# Nanobody design against a YHS domain-containing protein

Target, a YHS domain-containing protein from Alphaproteobacteria: MKRFAFAALAAISFGLPAFAGPQFVDQTGYAVSGYDVVAYRSLDQVAVGQPQAAAVPGRTDITAEYNGAKFAFFSEENRAKFLENPAYFVPQYDGHCAYGVSKGGKVPGNPNLWRIVDDRLYLNITKNVVSFWEEDIPGNINLAEGNWPGIEPKDASGNPIPNFTSSAPNN

Starting nanobody, numbered sequentially like the target: QVQLVESGGGLVQAGGSLRLSCAASGSSIEYLDMGWYRQAPGKQRELVAAIFDEVMIGYADSVKGRFTLSRDNAKNTVYLQMNSLKPEDTAVYYCNVENDGEYWGQGTQVTVSS

Structure prediction before any mutation:
């Protein structure tokens, strides 16, 4: 008896960019270096030009997946809020530096260099970059929004966050 | 540990040019945030220009179009080309880097006479 072998036809996808680029994930293996993206909304935001409060570490046992990346949360309540509306809580530009996108590039966002503008979370990579971004936040966001459709399909940054050691997620 | 040494300061007439150098040792400056700050007497230190990986370069509005920041990784050095200098540019200029901490040079004096 001869066996009929069916060759499986591998579908090759060409030319369709992902609508969302890969989420930036650093050496922690977590989006936003394992810090709780929901918790930013509970922090008091200071005036432009002043340092923000530090980001809140998530826990290794309280996580969810979104956009191909793992997020950690400080509490079950925060994870539940996230799961109801993930797009609301995630940082803009897949966790990349907002000023970097305004300049046409993808570089990491630092979880501690954050700001909420018009109900959107933004990260920047260094204190110098925060200073330049804050000189014209509306103008820089406008430039970044214009650049992002062309940048989004590119790979997430592989670069480390300078002057930063994650203390998240926690056990 | 990173050590930074600024040079190239001096006295120059208004409209003139100077090139500041910041030589780093102890670590490569490639993919690090390198910045130039300045401080005039009685004023707060202000950011002038900064460069980090991906050749992202920012300038304070007061120096845009007149100052150019560049990096030479082979020499582990950052340069600030200052053109069309004004008396208001008179200050001590400091180089800084963020790595495993913040590091600063000793400063170099720039004096622009009218």
């Amino acid at each position: 008896m001869k066996r009929f072998a069916f060759a499986a036809l591998a579908a090759i996808s060409f030319g369709l960019p992902a609508f969302a680029g890969p989420q930036f994930v650093d050496q922690t293996g977590y989006a936003v270096s394992g810090y709780d993206v929901v918790a930013y909304r509970s922090l008091d935001q200071v005036a432009v030009g002043q340092p923000q409060a530090a980001a809140v570490p998530g826990r290794t046992d309280i996580t969810a997946e979104y956009n191909g990346a793992k997020f950690a949360f400080f509490s079950e309540e925060n994870r539940a809020k996230f799961l109801e509306n993930p797009a609301y809580f995630v940082p803009q530009y897949d966790g990349h530096c907002a000023y970097g996108v305004s300049k046409g590039g993808k570089v990491p966002g630092n979880p501690n260099l954050w700001r909420i503008v018009d109900d959107r979370l933004y990260l920047n990579i260094t204190k110098n970059v925060v200073s330049f971004w804050e000189e014209d936040i509306p103008g820089n966001i406008n430039l970044a929004e214009g650049n992002w459709p062309g940048i989004e399909p590119k790979d997430a940054s592989g670069n480390p966050i300078p002057n930063f050691t994650s203390s998240a997620p926690n056990n | 540990q990173v050590q930074l040494v600024e040079s190239g300061g001096g006295l120059v007439q208004a409209g003139g040019s100077l090139r500041l150098s910041c030589a780093a040792s102890g670590s490569s400056i490639e993919y690090l945030d390198m910045g130039w700050y300045r401080q005039a007497p009685g004023k707060q230190r202000e950011l002038v220009a900064a460069i980090f990986d991906e050749v992202m370069i920012g300038y304070a509005d007061s120096v845009k179009g007149r100052f150019t920041l560049s990096r030479d990784n082979a020499k582990n050095t950052v340069y600030l080309q200052m053109n069309s200098l004004k008396p208001e540019d008179t200050a001590v200029y400091y180089c800084n880097v963020e790595n495993d901490g913040e590091y600063w040079g000793q400063g170099t004096q720039v004096t622009v006479s009218s």

All structures and binding changes here are computed predictions, and none has been confirmed by measurement.

## Trial 1: D53R/E54R/G101P

Q: In the binder's CDR2, D53 grazes target V107 and N159, and E54 has no steady contact. In CDR3, G101 grazes target N163. Would D53R/E54R/G101P bind better or worse than the starting design?

A: Far worse, by prediction, with no reliable pose. The charge reversals or the rigid proline could be responsible. The start remains the working design.

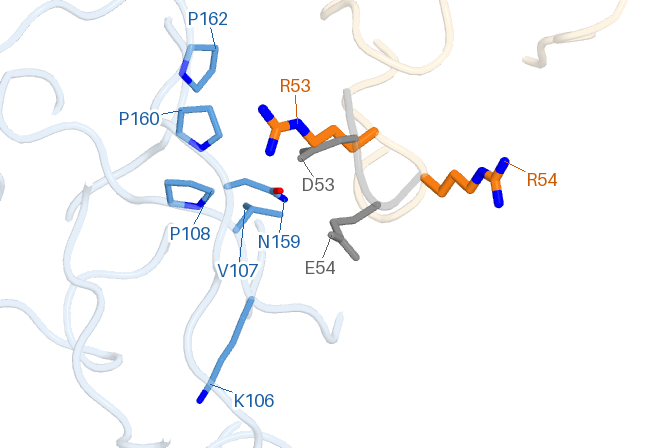
D53R/E54R near target V107, N159 and P162, with old side chains gray, new ones orange and target residues blue. Dashes in these pictures mark polar contacts in a single prediction; the text follows the consensus of the predictions, so the two can differ.

## Trial 2: G58S

Q: Binder G58, in CDR2, only brushes the target's helical residues Y99 and F132. Is G58S neutral for binding?

A: No, it is predicted to be highly beneficial and is kept. Serine packs against both rings and hydrogen-bonds to Y99, probably anchoring the loop. This apparently outweighs a lost salt bridge from binder E98 to target K127.

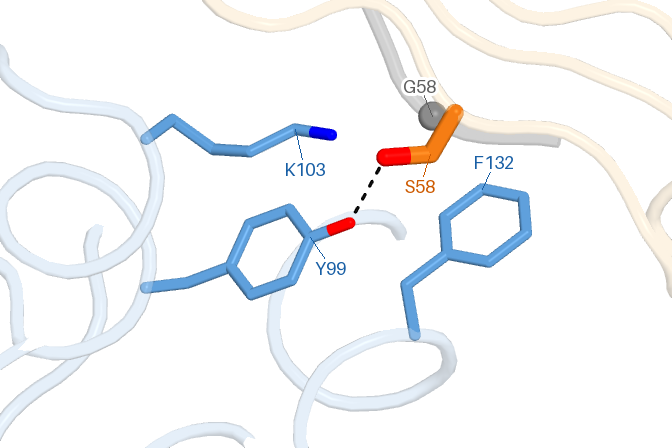
G58S with target Y99, K103 and F132.

## Trial 3: S58T

Q: Binder S58 now packs against target Y99 and F132 and hydrogen-bonds to Y99. Is S58T beneficial, detrimental or neutral?

A: Strongly detrimental in the prediction, so serine stays. Threonine keeps the packing but loses the hydrogen bond, perhaps because its extra methyl group turns the hydroxyl away.

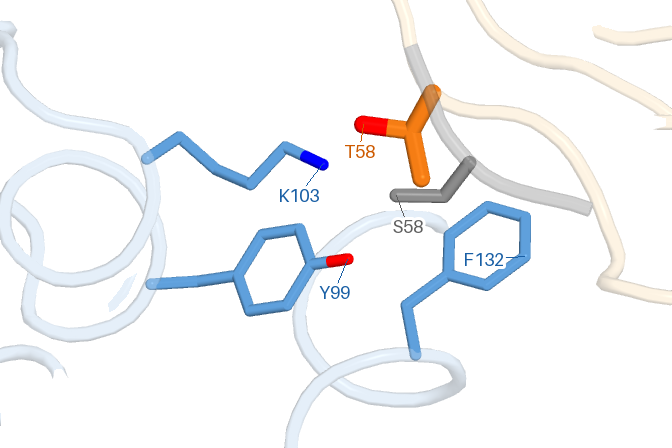
S58T with target Y99, K103 and F132.

## Trial 4: S58P

Q: What is the expected outcome of S58P, at the same contact with target Y99 and F132?

A: Binding is likely impaired, and serine stays. Proline touches both rings but has no hydroxyl for Y99, again suggesting that the hydrogen bond matters.

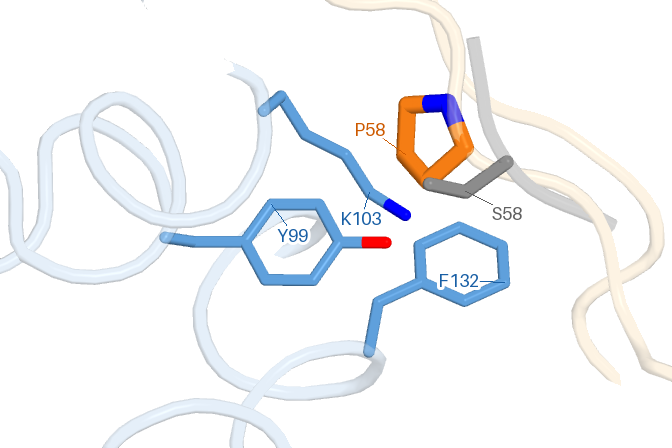
S58P with target Y99, K103 and F132.

## Trial 5: G35F/F52D/G101S

Q: Binder G35 (CDR1) grazes target N128, F52 (CDR2) currently has no steady contact, and G101 grazes target N163. Should we worry about G35F/F52D/G101S?

A: Yes, predicted binding worsens greatly, no reliable pose emerges, and the changes are dropped. Crowding at 35 or charge near a nonpolar surface at 52 is plausible, but neither is tested alone.

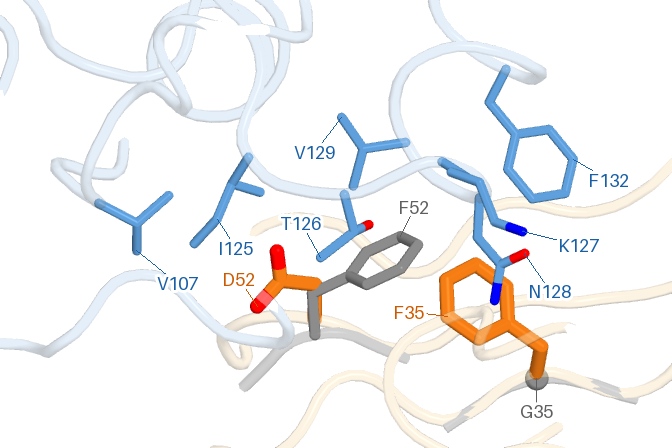
G35F/F52D laid onto the earlier design's pose, near target V107, I125, N128 and F132.

## Trial 6: N99S

Q: Binder N99, in CDR3, forms a backbone-to-backbone hydrogen bond with target N163. Would N99S bind better or worse than the working design?

A: Neither; it is predicted to be about the same and is not kept. The bond survives, presumably because it needs no particular side chain.

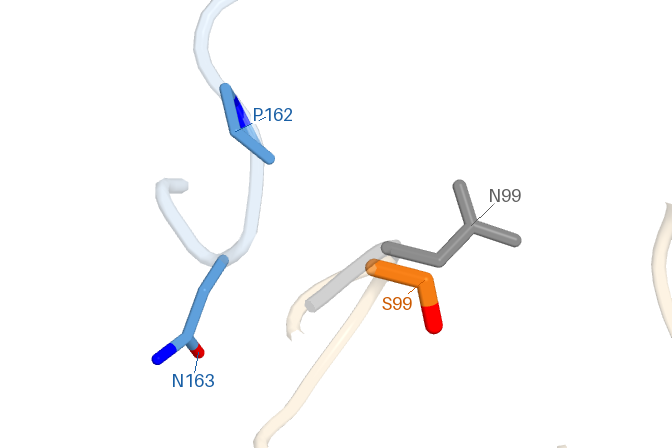
N99S with target P162 and N163.

## Trial 7: F52L

Q: Binder F52 has no steady partner on the target. Is F52L a neutral change?

A: Yes, it is modelled as neutral, and phenylalanine stays. Leucine packs against target I125, but losses elsewhere, including binder A50 against target F132, may cancel the gain.

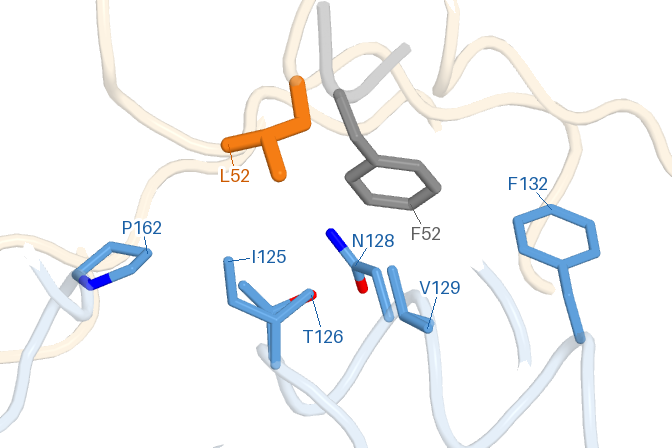
F52L with target I125, F132 and P162.

## Trial 8: Y59V

Q: Binder Y59, in CDR2, only skims target F132. Which label fits Y59V: beneficial, detrimental or neutral?

A: Neutral, by prediction, and it is not adopted. Valine merely skims target F132 and E135, so this position seems peripheral.

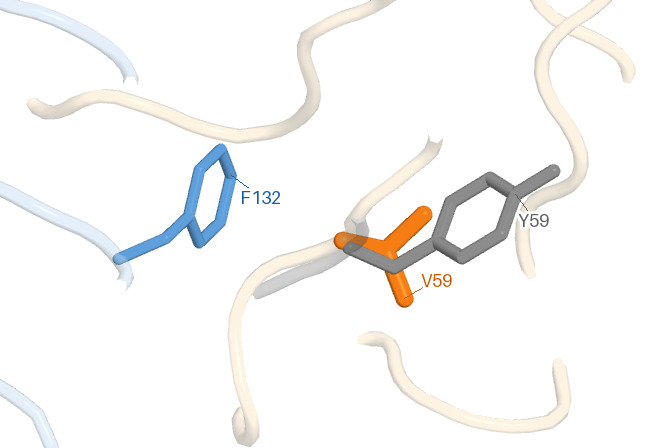
Y59V with target F132.

## Trial 9: M56D

Q: Binder M56, in CDR2, rests against target G100, K103 and V107. What outcome is expected from M56D?

A: Binding is likely to be severely impaired, so methionine stays. Aspartate loses the packing and only grazes K103. Despite that lysine, a short, charged side chain seems ill suited to this largely nonpolar patch.

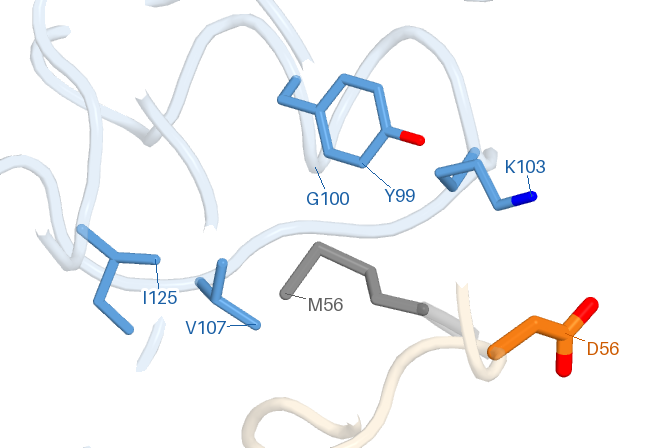
M56D with target G100, K103 and V107.

## Trial 10: M56I

Q: Should we worry that M56I might spoil the packing of binder M56 against target G100, K103 and V107?

A: No, it is predicted to enhance binding and joins the working design. Isoleucine packs against target Y99, G100 and V129, where its branched, nonpolar shape probably fits better. Binder F52 also gains contact with target T126 and P162, and binder D53 hydrogen-bonds to target N159.

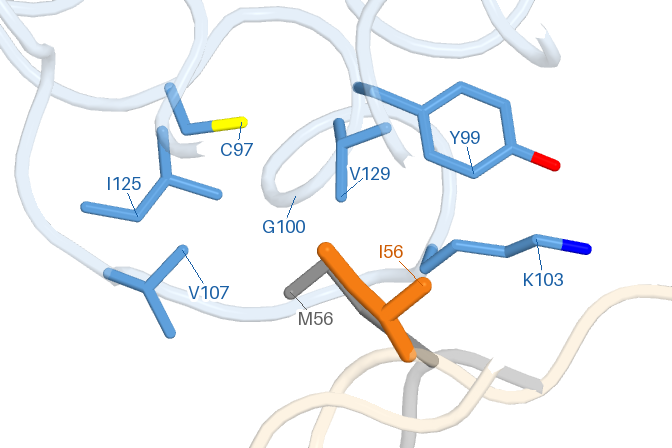
M56I with target Y99, G100, V107 and V129.

## Trial 11: E102D

Q: Binder E102, in CDR3, forms a salt bridge with target K127. Would E102D bind better or worse?

A: Worse, according to the prediction, so glutamate stays. The bridge disappears, as do contacts from binder E98 and N99 to target N163. The shorter acid may struggle to reach the lysine in this version of the loop.

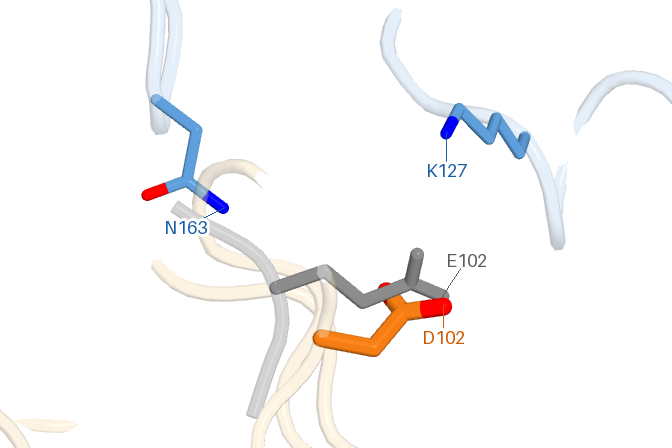
E102D with target K127 and N163.

## Trial 12: V55T

Q: Binder V55, in CDR2, nestles against target G100, G105 and V107. Is V55T neutral?

A: No, it is predicted to be detrimental and is dropped. Threonine packs only against target K103, and the bond from binder D53 to target N159 is lost. Threonine has valine's shape, so its polarity is the likely problem.

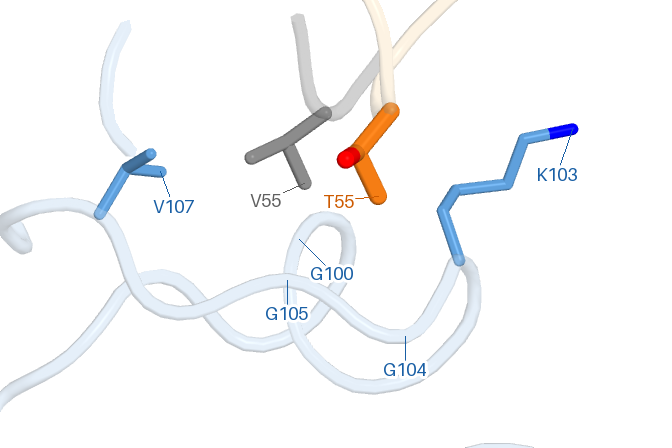
V55T with target G100, K103, G105 and V107.

## Trial 13: V55L

Q: Is V55L, at the same contact with target G100, G105 and V107, beneficial, detrimental or neutral?

A: Detrimental, as modelled, so valine stays. Leucine touches target K103 and G105 but leaves G100 and V107, and binder D53 again loses its bond. The site seems to require compactness as well as nonpolar character.

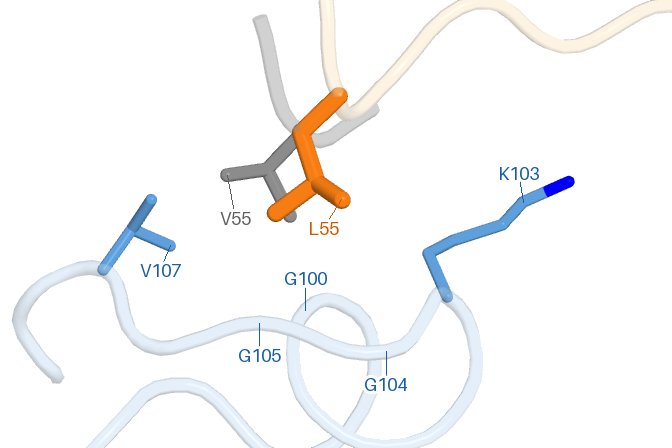
V55L with target G100, K103, G105 and V107.

## Trial 14: M34V/D100E/E102D

Q: Binder M34 (CDR1) grazes target N128, D100 (CDR3) grazes target N163, and E102 pairs with target K127. What should we expect from M34V/D100E/E102D?

A: Binding is likely comparable, and the changes are not kept. V34 and E100 remain marginal, while D102 now holds the salt bridge. The accompanying changes may reposition the loop so that aspartate can reach.

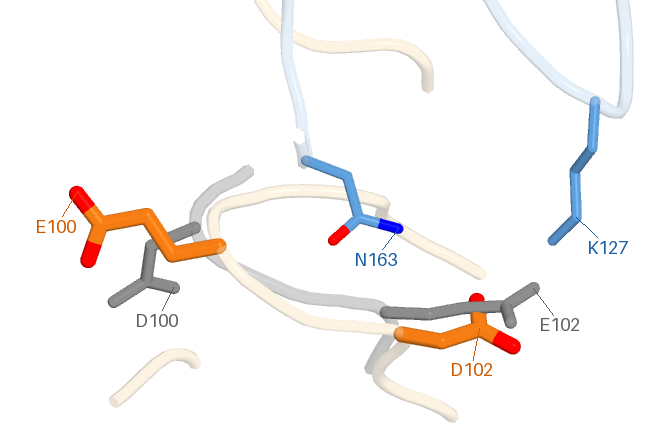
D100E/E102D with target K127 and N163.

## Trial 15: Y31A/D33A/N99S

Q: In the binder's CDR1, Y31 has no steady contact, while D33 packs against and hydrogen-bonds to target T126 and N128. Binder N99 bonds to the backbone of target N163. Could Y31A/D33A/N99S wreck binding?

A: Binding is instead predicted to improve, and all three are carried forward. A31 makes no steady contact, S99 keeps the backbone bond, and A33 trades aspartate's contacts for packing against target P162. Binder L32 and F52 gain contact with target P160 and N159, respectively. Smaller side chains may let this proline-rich target loop settle closer, though no single change can take the credit.

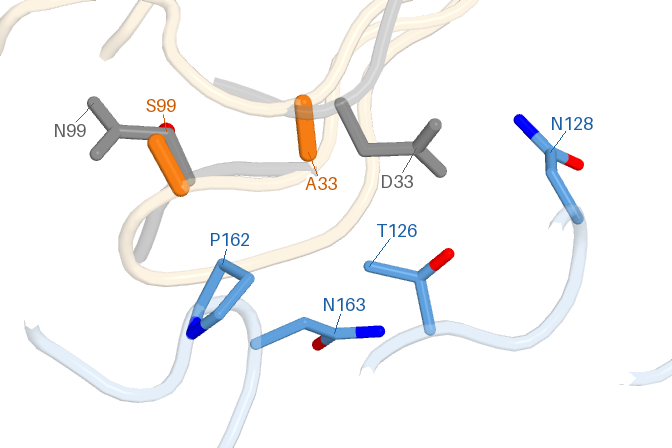
D33A/N99S with target T126, N128, P162 and N163.

## Trial 16: I57G

Q: Binder I57, in CDR2, only brushes target K103. Would I57G bind better or worse?

A: Far worse, by prediction, so isoleucine stays. Glycine still brushes K103, so direct contact does not explain the drop. Binder L32 and F52 lose contact with target P160 and N159, suggesting that I57 supports the binder's shape.

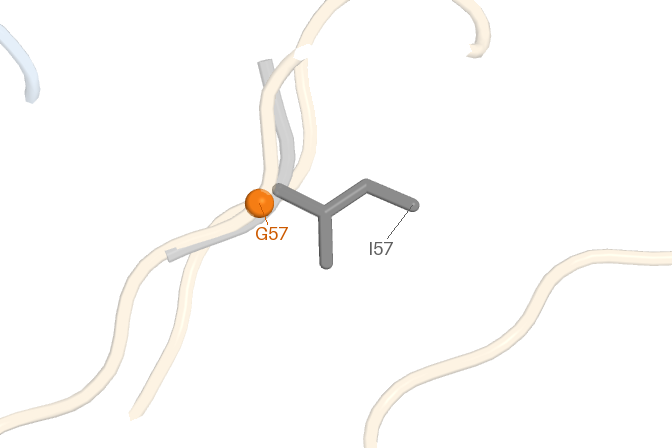
I57G, with no target residue close enough to be drawn.

## Trial 17: G101L

Q: Binder G101 lightly touches target N163. Is G101L neutral?

A: Yes, it is predicted to be neutral and is not adopted. Leucine also only grazes N163, so the added bulk seems to find no useful partner.

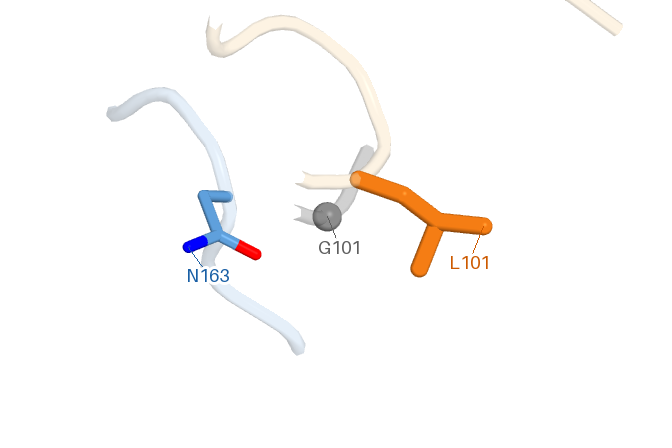
G101L with target N163.

## What this target wants

The best design carries Y31A/D33A/M56I/G58S/N99S and is predicted to bind far better than the start, with a confidently modelled interface.

Final sequence: QVQLVESGGGLVQAGGSLRLSCAASGSSIEALAMGWYRQAPGKQRELVAAIFDEVIISYADSVKGRFTLSRDNAKNTVYLQMNSLKPEDTAVYYCNVESDGEYWGQGTQVTVSS

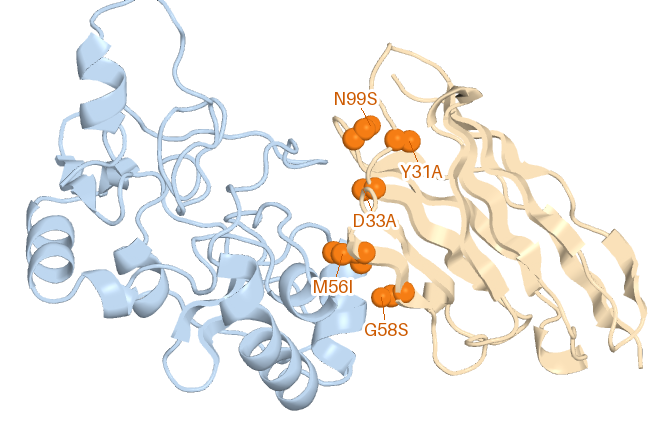
The final complex, with the target pale blue, the binder pale orange and changed side chains as orange spheres.

The predictions favor a closely fitted CDR2. Binder position 58 wants serine, which hydrogen-bonds to target Y99 and packs against F132. Position 56 prefers isoleucine against target Y99, G100 and V129, and 55 prefers compact valine against target G100, G105 and V107. I57 is worth keeping despite its scant contact.

Around this core, binder L47 and A50 cover target N128 and F132, while binder Y37 and N96 hydrogen-bond to N128. Binder L32, A33, F52 and D53 engage the target loop from N159 to P162, with alanines at 31 and 33 favored as part of a combined change. In CDR3, E98 and the backbone of residue 99 hold target N163. Position 102 wants an acid that reaches target K127, most dependably glutamate.

The predictions argue against threonine or proline at binder position 58, aspartate at 56, threonine or leucine at 55, and glycine at 57. Both combinations that reshaped CDR2's charge also fare badly, though their causes remain unresolved.